Substitutions in a minibinder against a Rosoideae LEA-2 domain protein

The target was the late embryogenesis abundant protein LEA-2 subgroup domain-containing protein from Rosoideae, possibly a single domain of it.

Target sequence: MTVFGLTVMKVKTPKAKWGEINVQSLTSVPATPSFDTKFTTQIRIKNTNWGPFKFDAGTATFQYQGAAIGQVAIPKSKAGMRSTKKIDVEVSLNTNALTSSTSLGSDLSSGVLTVTSQVQLKGKVELMLIMKKNKNASMDCTVAFDLSAKNVKSLECK

Starting minibinder: DIYETIIMMVKYVFEFMDEILDENPGNEELEEEIKRLWREFMKEVKEIAEEAKKNGNEEEEEELLRKLFEIFKKMMSKLEEVKKRAKQ

Predicted structure:
Amino acid sequence: MTVFGLTVMKVKTPKAKWGEINVQSLTSVPATPSFDTKFTTQIRIKNTNWGPFKFDAGTATFQYQGAAIGQVAIPKSKAGMRSTKKIDVEVSLNTNALTSSTSLGSDLSSGVLTVTSQVQLKGKVELMLIMKKNKNASMDCTVAFDLSAKNVKSLECK
Amino acid sequence: DIYETIIMMVKYVFEFMDEILDENPGNEELEEEIKRLWREFMKEVKEIAEEAKKNGNEEEEEELLRKLFEIFKKMMSKLEEVKKRAKQ
């Protein structure tokens, strides 16, 4: 009993990903340079545990080459056992705060702009009503925007 | 301790349910049936845990342990039957 009593019950880490991204508007001006987009998507939190994952409100961030270009609030919520929680969000990104990016103009001229995104949702997986384990659902995604088509070329999350 | 026994039984059930689902990926009917069995199992286990809180009496704890073992055997039997059907 002591060996199994000392073994931590295996609680799986919930996973987060962006769902389908639907571009509402996109403006790209290579000469300025400037990039501005508004889109809708879902954050999808997959929980494969046999109890709920309850998480605090958090913030998903977006960057161009590490520089912040936007963020979106994720409300406090929960993903039930063996389910995926989907939360609709609207995201606005712009490069207004990028004062001296030497690569932005050439990237915009190339027709594709690559953006990275992350979130860390802090919460607890509750098992058996008496066992609670702290877990972070994290997301690290790369979005490639097709600037001429004004849509998403690719979305890859790890 | 009855709580330690509950934890070990529930861990065993978790692992068995995960094995069934890993061997049958994408089977939504199977997953929903196993989720239903899990909810029923946990309801019964929770009743045992609540009863154990009311008393520290060794005779009552022994009876609760017998009931817990029967609940566990019933759940494992149901899961084994579900596993067999999924392979057909």

All structures and outcomes here were computed rather than measured, with each effect judged by scoring a predicted interface.

1. The first candidate carried M17K+E31S. Met17, in binder helix 1, had packed against target Trp50, and Glu31, in helix 2, had formed a salt bridge with target Arg82. The modelled interface deteriorated, so the starting design remained the parent sequence. No reliable pose emerged; charge beside the tryptophan or the loss of the acid could have been responsible.

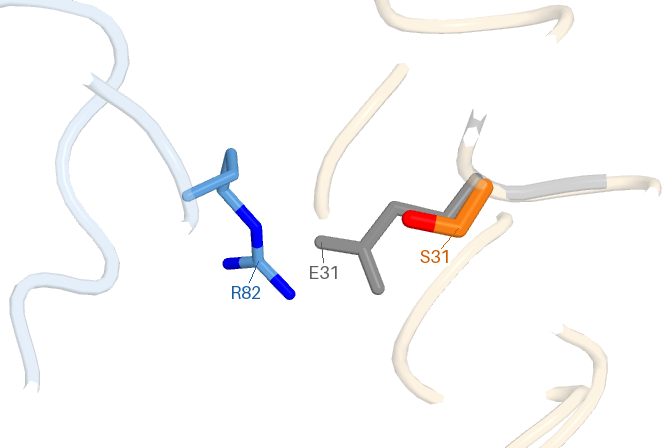
E31S near target Arg82, overlaid on the earlier pose, with the old side chain gray, the new one orange and the target blue. Dashes in these pictures mark polar contacts in a single prediction; the text counts only contacts that most of the models share.

2. I34V+K35G altered helix 2, where Ile34 had touched target Trp50 and Lys35 had lain against target Met81 and Arg82. This candidate was inferior by the score and could not be placed confidently. Both substitutions removed packing surface, and glycine may also have loosened the helix.

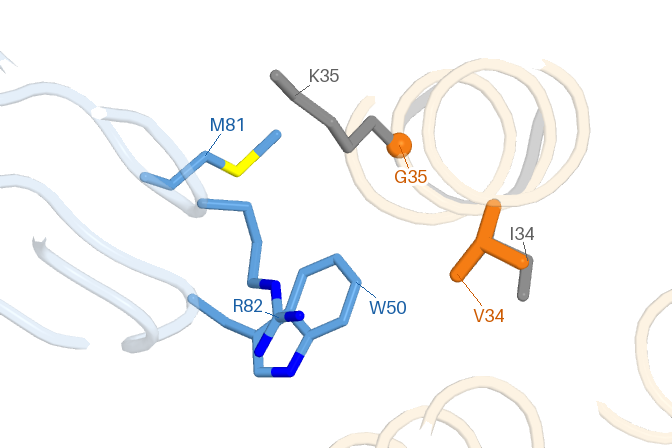
K35G and I34V, overlaid on the earlier pose, with target Trp50, Met81 and Arg82.

3. E31R+K46N replaced the binder's partner for target Arg82 and a helix 2 lysine that had packed on target Leu129. The modelled interface deteriorated, leaving the pose uncertain. Two facing arginines would be expected to repel, though the shorter Asn46 may have contributed.

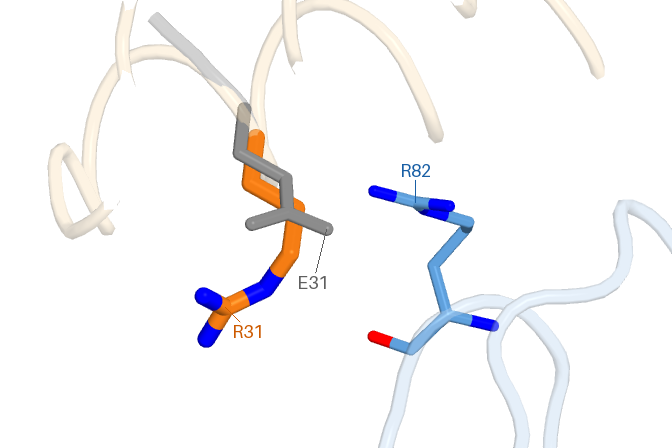
E31R beside target Arg82.

4. In E15Q+R39V, Glu15 of helix 1 had lacked a steady target contact, while Arg39 of helix 2 had rested on target Met81. The modelled interface improved, and this became the parent sequence. Gln15 only grazed target Val8, as Val39 did Met81. Removing a positive charge near target Arg82 might have helped, but these faint contacts did not explain the gain.

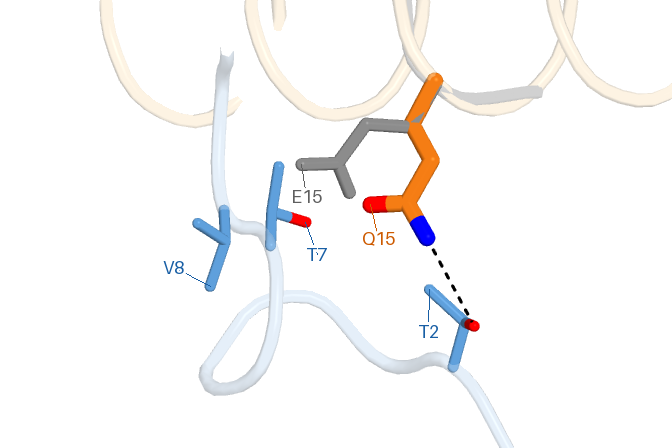
E15Q with target Thr2, Thr7 and Val8, the old binder overlaid on the new pose.

5. E4A+W38F changed Glu4, which had no steady partner, and Trp38, which had packed from helix 2 against target Trp50 and Met81. Superior by the score, this candidate was carried forward. Phe38 kept both contacts, and Ala4 made none consistently. The smaller ring may have fitted better, or alanine may have steadied helix 1.

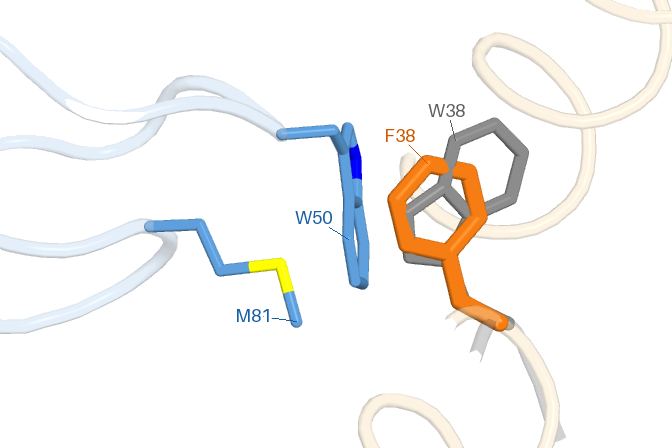
W38F with target Trp50 and Met81.

6. F16Y+E19K involved two helix 1 residues without regular target contacts. The modelled interface was essentially unchanged, and the parent sequence stayed. Neither new side chain engaged the target, which probably explained why even a charge reversal was tolerated.

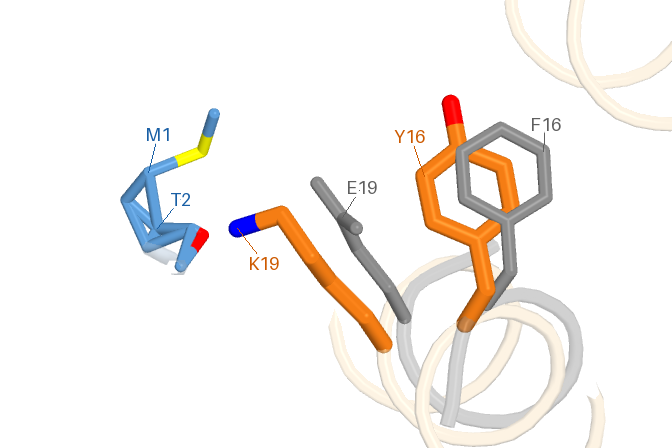
E19K and F16Y with target Met1 and Thr2.

7. Y12L+M17Y also fell in helix 1, where Tyr12 had contacted target Val3 and Met17 target Trp50. The candidate scored about level with the parent sequence and was not kept. Leu12 met target Leu6 instead, and Tyr17 still packed on Trp50. Target Ile130 traded binder Ile7 for Phe14, which lost target Leu127, so hydrophobic contacts seemed merely redistributed.

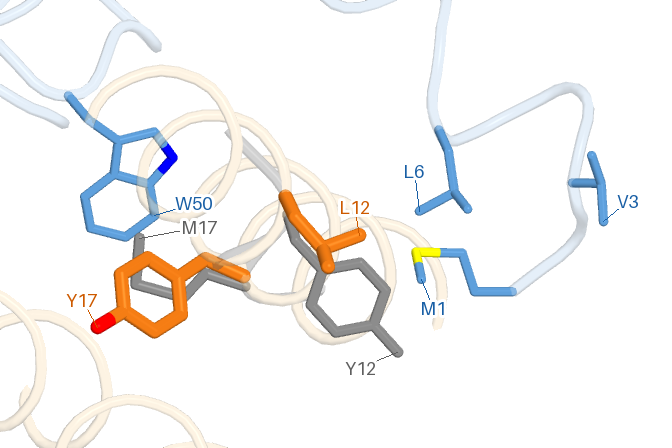
Y12L and M17Y with target Met1, Val3, Leu6 and Trp50.

8. Next came K35P+A49F, in helix 2. Lys35 had packed on target Met81 and Arg82 and hydrogen-bonded to their backbone, while Ala49 had brushed target Leu129. The modelled interface deteriorated sharply, with no dependable pose. Proline was the likelier cause, since it cannot make those bonds and tends to break helices.

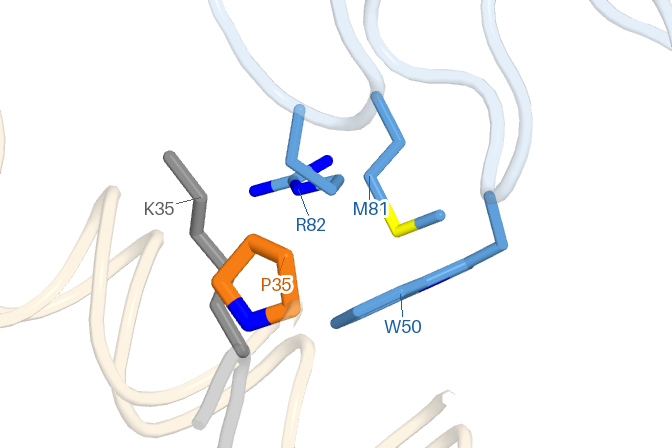
K35P with target Trp50, Met81 and Arg82.

9. I34F+A49Y put aromatic rings where Ile34 had packed on target Trp50 and Ala49 had scarcely reached target Leu129. The result was superior by the score and became the parent sequence. Tyr49 now packed on Leu129, whereas Phe34 only skimmed Trp50. The longer reach at 49 plausibly supplied the gain, though it was not tested alone.

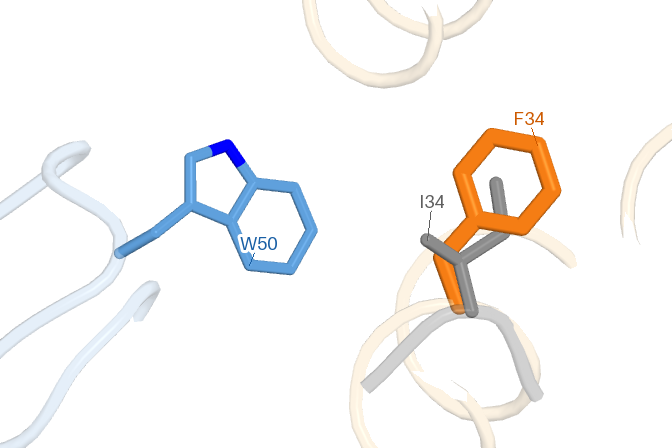
I34F beside target Trp50.

10. E19K+F34K replaced binder residues lightly touching target Thr2 and Trp50, respectively. This candidate was far inferior by the score, and its placement was unreliable. Because E19K had been tolerated in candidate 6, suspicion fell on Lys34, which put charge into a hydrophobic cluster.

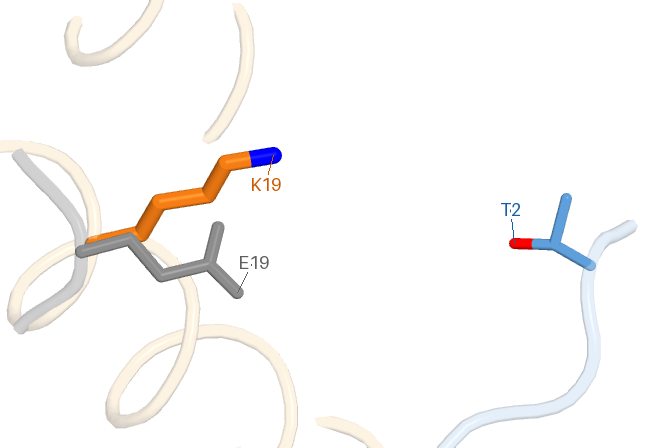
E19K near target Thr2.

11. With E31A+V39I, the binder changed at its Glu31 salt bridge to target Arg82 and its slight Val39 contact with target Met81. The modelled interface deteriorated. Ile39 packed on Met81, but Ala31 hardly reached Arg82, and binder Lys35 lost its bond to that residue's backbone. All three replacements of Glu31 had now accompanied a decline, suggesting that the acid mattered.

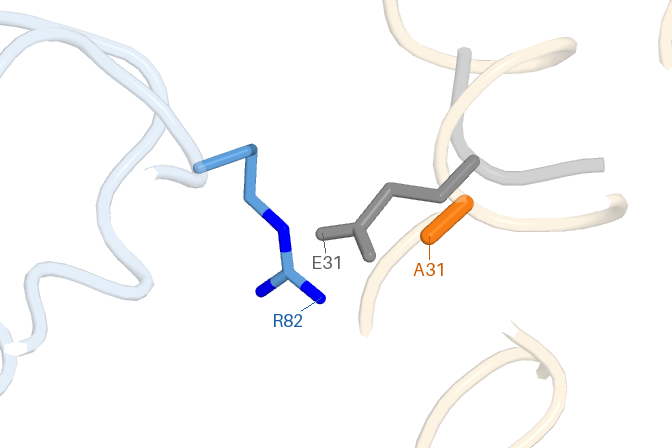
E31A beside target Arg82.

12. M17I+F38M altered two binder residues that had packed on target Trp50, with Phe38 also touching target Met81. By the score, the candidate was inferior. Those contacts all persisted, although binder Met42 lost target Leu129. The cause was unclear, but flexible methionine or branched isoleucine may have matched the flat tryptophan less well.

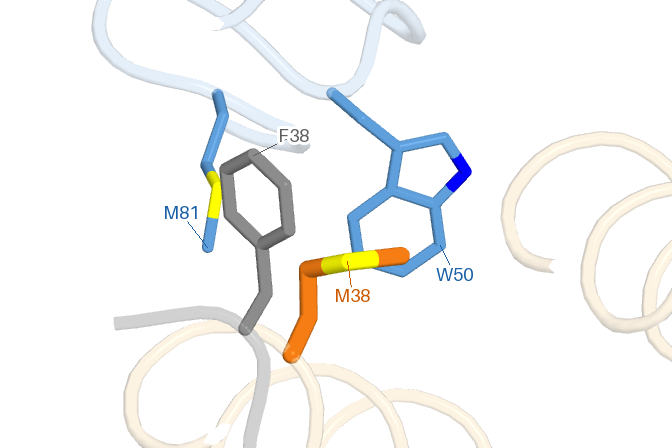
F38M with target Trp50 and Met81.

13. I7L+L21A changed both ends of helix 1, where Ile7 had met target Ile130 and Leu21 target Trp50. A large deterioration of the modelled interface followed. Leu7 retained its contact, but Ala21 left Trp50 and only grazed target Arg82. Binder Phe34 gained packing on Trp50, while Glu31 lost packing on Arg82. Uncovering part of the tryptophan was probably the main cost.

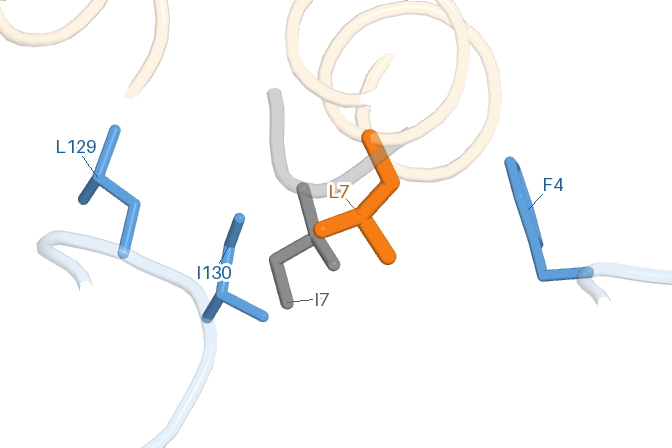
I7L with target Phe4, Leu129 and Ile130.

14. D18R+E19S exchanged two helix 1 acids. Asp18 had formed salt bridges with target Lys12 and Arg82 and a hydrogen bond with Trp50, while Glu19 had just touched target Thr2. The modelled interface deteriorated greatly, and no pose was trustworthy. Arginine at 18 would face two positive charges, making it the probable cause.

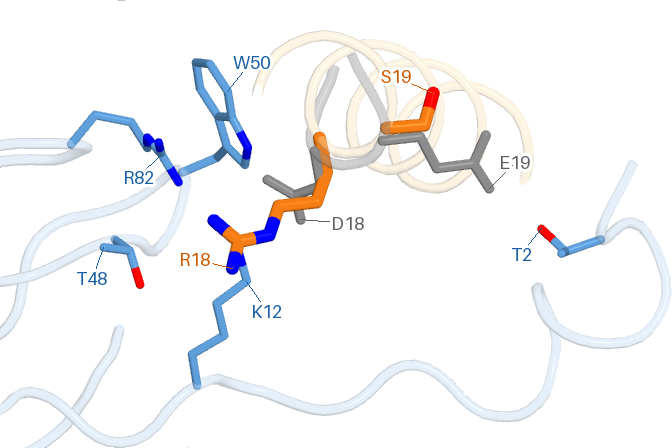
D18R and E19S, overlaid on the earlier pose, with target Thr2, Lys12, Thr48, Trp50 and Arg82.

15. In F14Y+E19D, Phe14 of helix 1 had packed on target Met9, Trp50 and Leu127, and Glu19 had brushed target Thr2. The score barely moved, so the parent sequence was retained. Tyr14 kept all three partners and added target Ile130, while Asp19 had no steady contact. The extra hydroxyl apparently fitted without offering much.

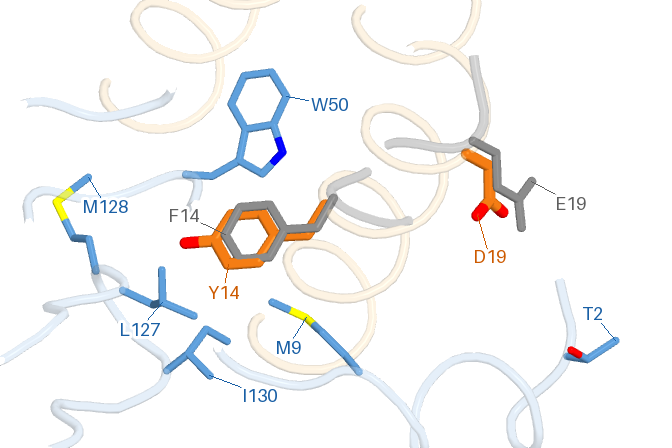
F14Y and E19D with target Thr2, Met9, Trp50, Leu127, Met128 and Ile130.

16. I7Y+F14I swapped side-chain types along helix 1. Ile7 had touched target Ile130, and Phe14 target Met9, Trp50 and Leu127. The modelled interface improved, and the candidate was kept. Tyr7 held Ile130, packed on Met9 and hydrogen-bonded to its backbone. Ile14 gave up Leu127, which binder Phe38 took over; binder Phe34 gained Trp50, and Met42 lost target Leu129. The new hydrogen bond and the repacking could both have helped.

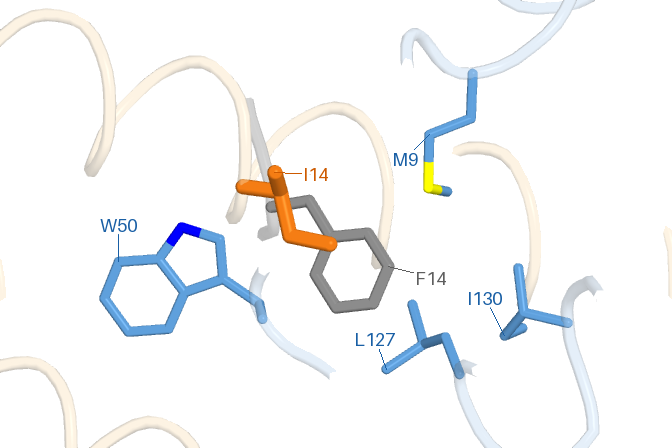
F14I with target Met9, Trp50, Leu127 and Ile130.

Candidate 16 was the best overall, carrying E4A+I7Y+F14I+E15Q+I34F+W38F+R39V+A49Y. It was far superior to the start by the score, and its interface was predicted with confidence.

Final minibinder: DIYATIYMMVKYVIQFMDEILDENPGNEELEEEFKRLFVEFMKEVKEIYEEAKKNGNEEEEEELLRKLFEIFKKMMSKLEEVKKRAKQ

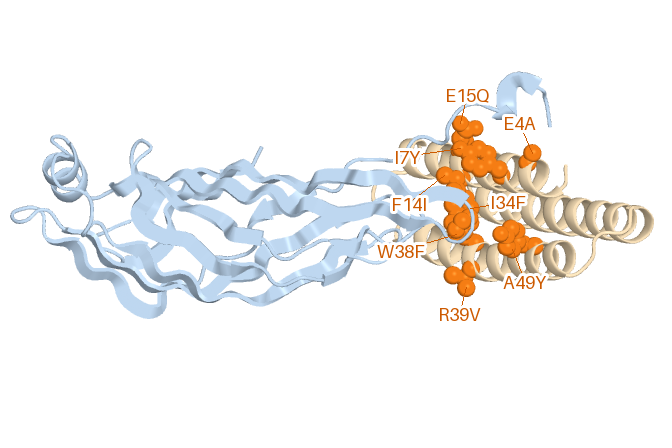
The final complex, with the target pale blue, the binder pale orange and side chains differing from the start as orange spheres.

The predictions favored a largely hydrophobic enclosure around the target's loop residue Trp50, formed by binder Ile14, Met17, Leu21, Phe34 and Phe38. Beside it, they favored acids at binder positions 18 and 31, both facing target Arg82, with 18 also reaching Lys12. Binder Lys35 suited the target's Met81–Arg82 loop, providing both a long chain for packing and a hydrogen bond donor.

Farther along, the preferred design used Tyr7 against target Met9 and Ile130, and Tyr49 against target Leu129. Binder Lys11 hydrogen-bonded to target Thr7, and Lys46 packed on Met128 and Leu129. Binder positions 16 and 19 appeared tolerant.

Because substitutions came in pairs, individual preferences remained inferences. The predictions argued against replacing the acids at 18 or 31, placing lysine at 17 or 34, shrinking Leu21, putting methionine at 38, or introducing glycine or proline at 35.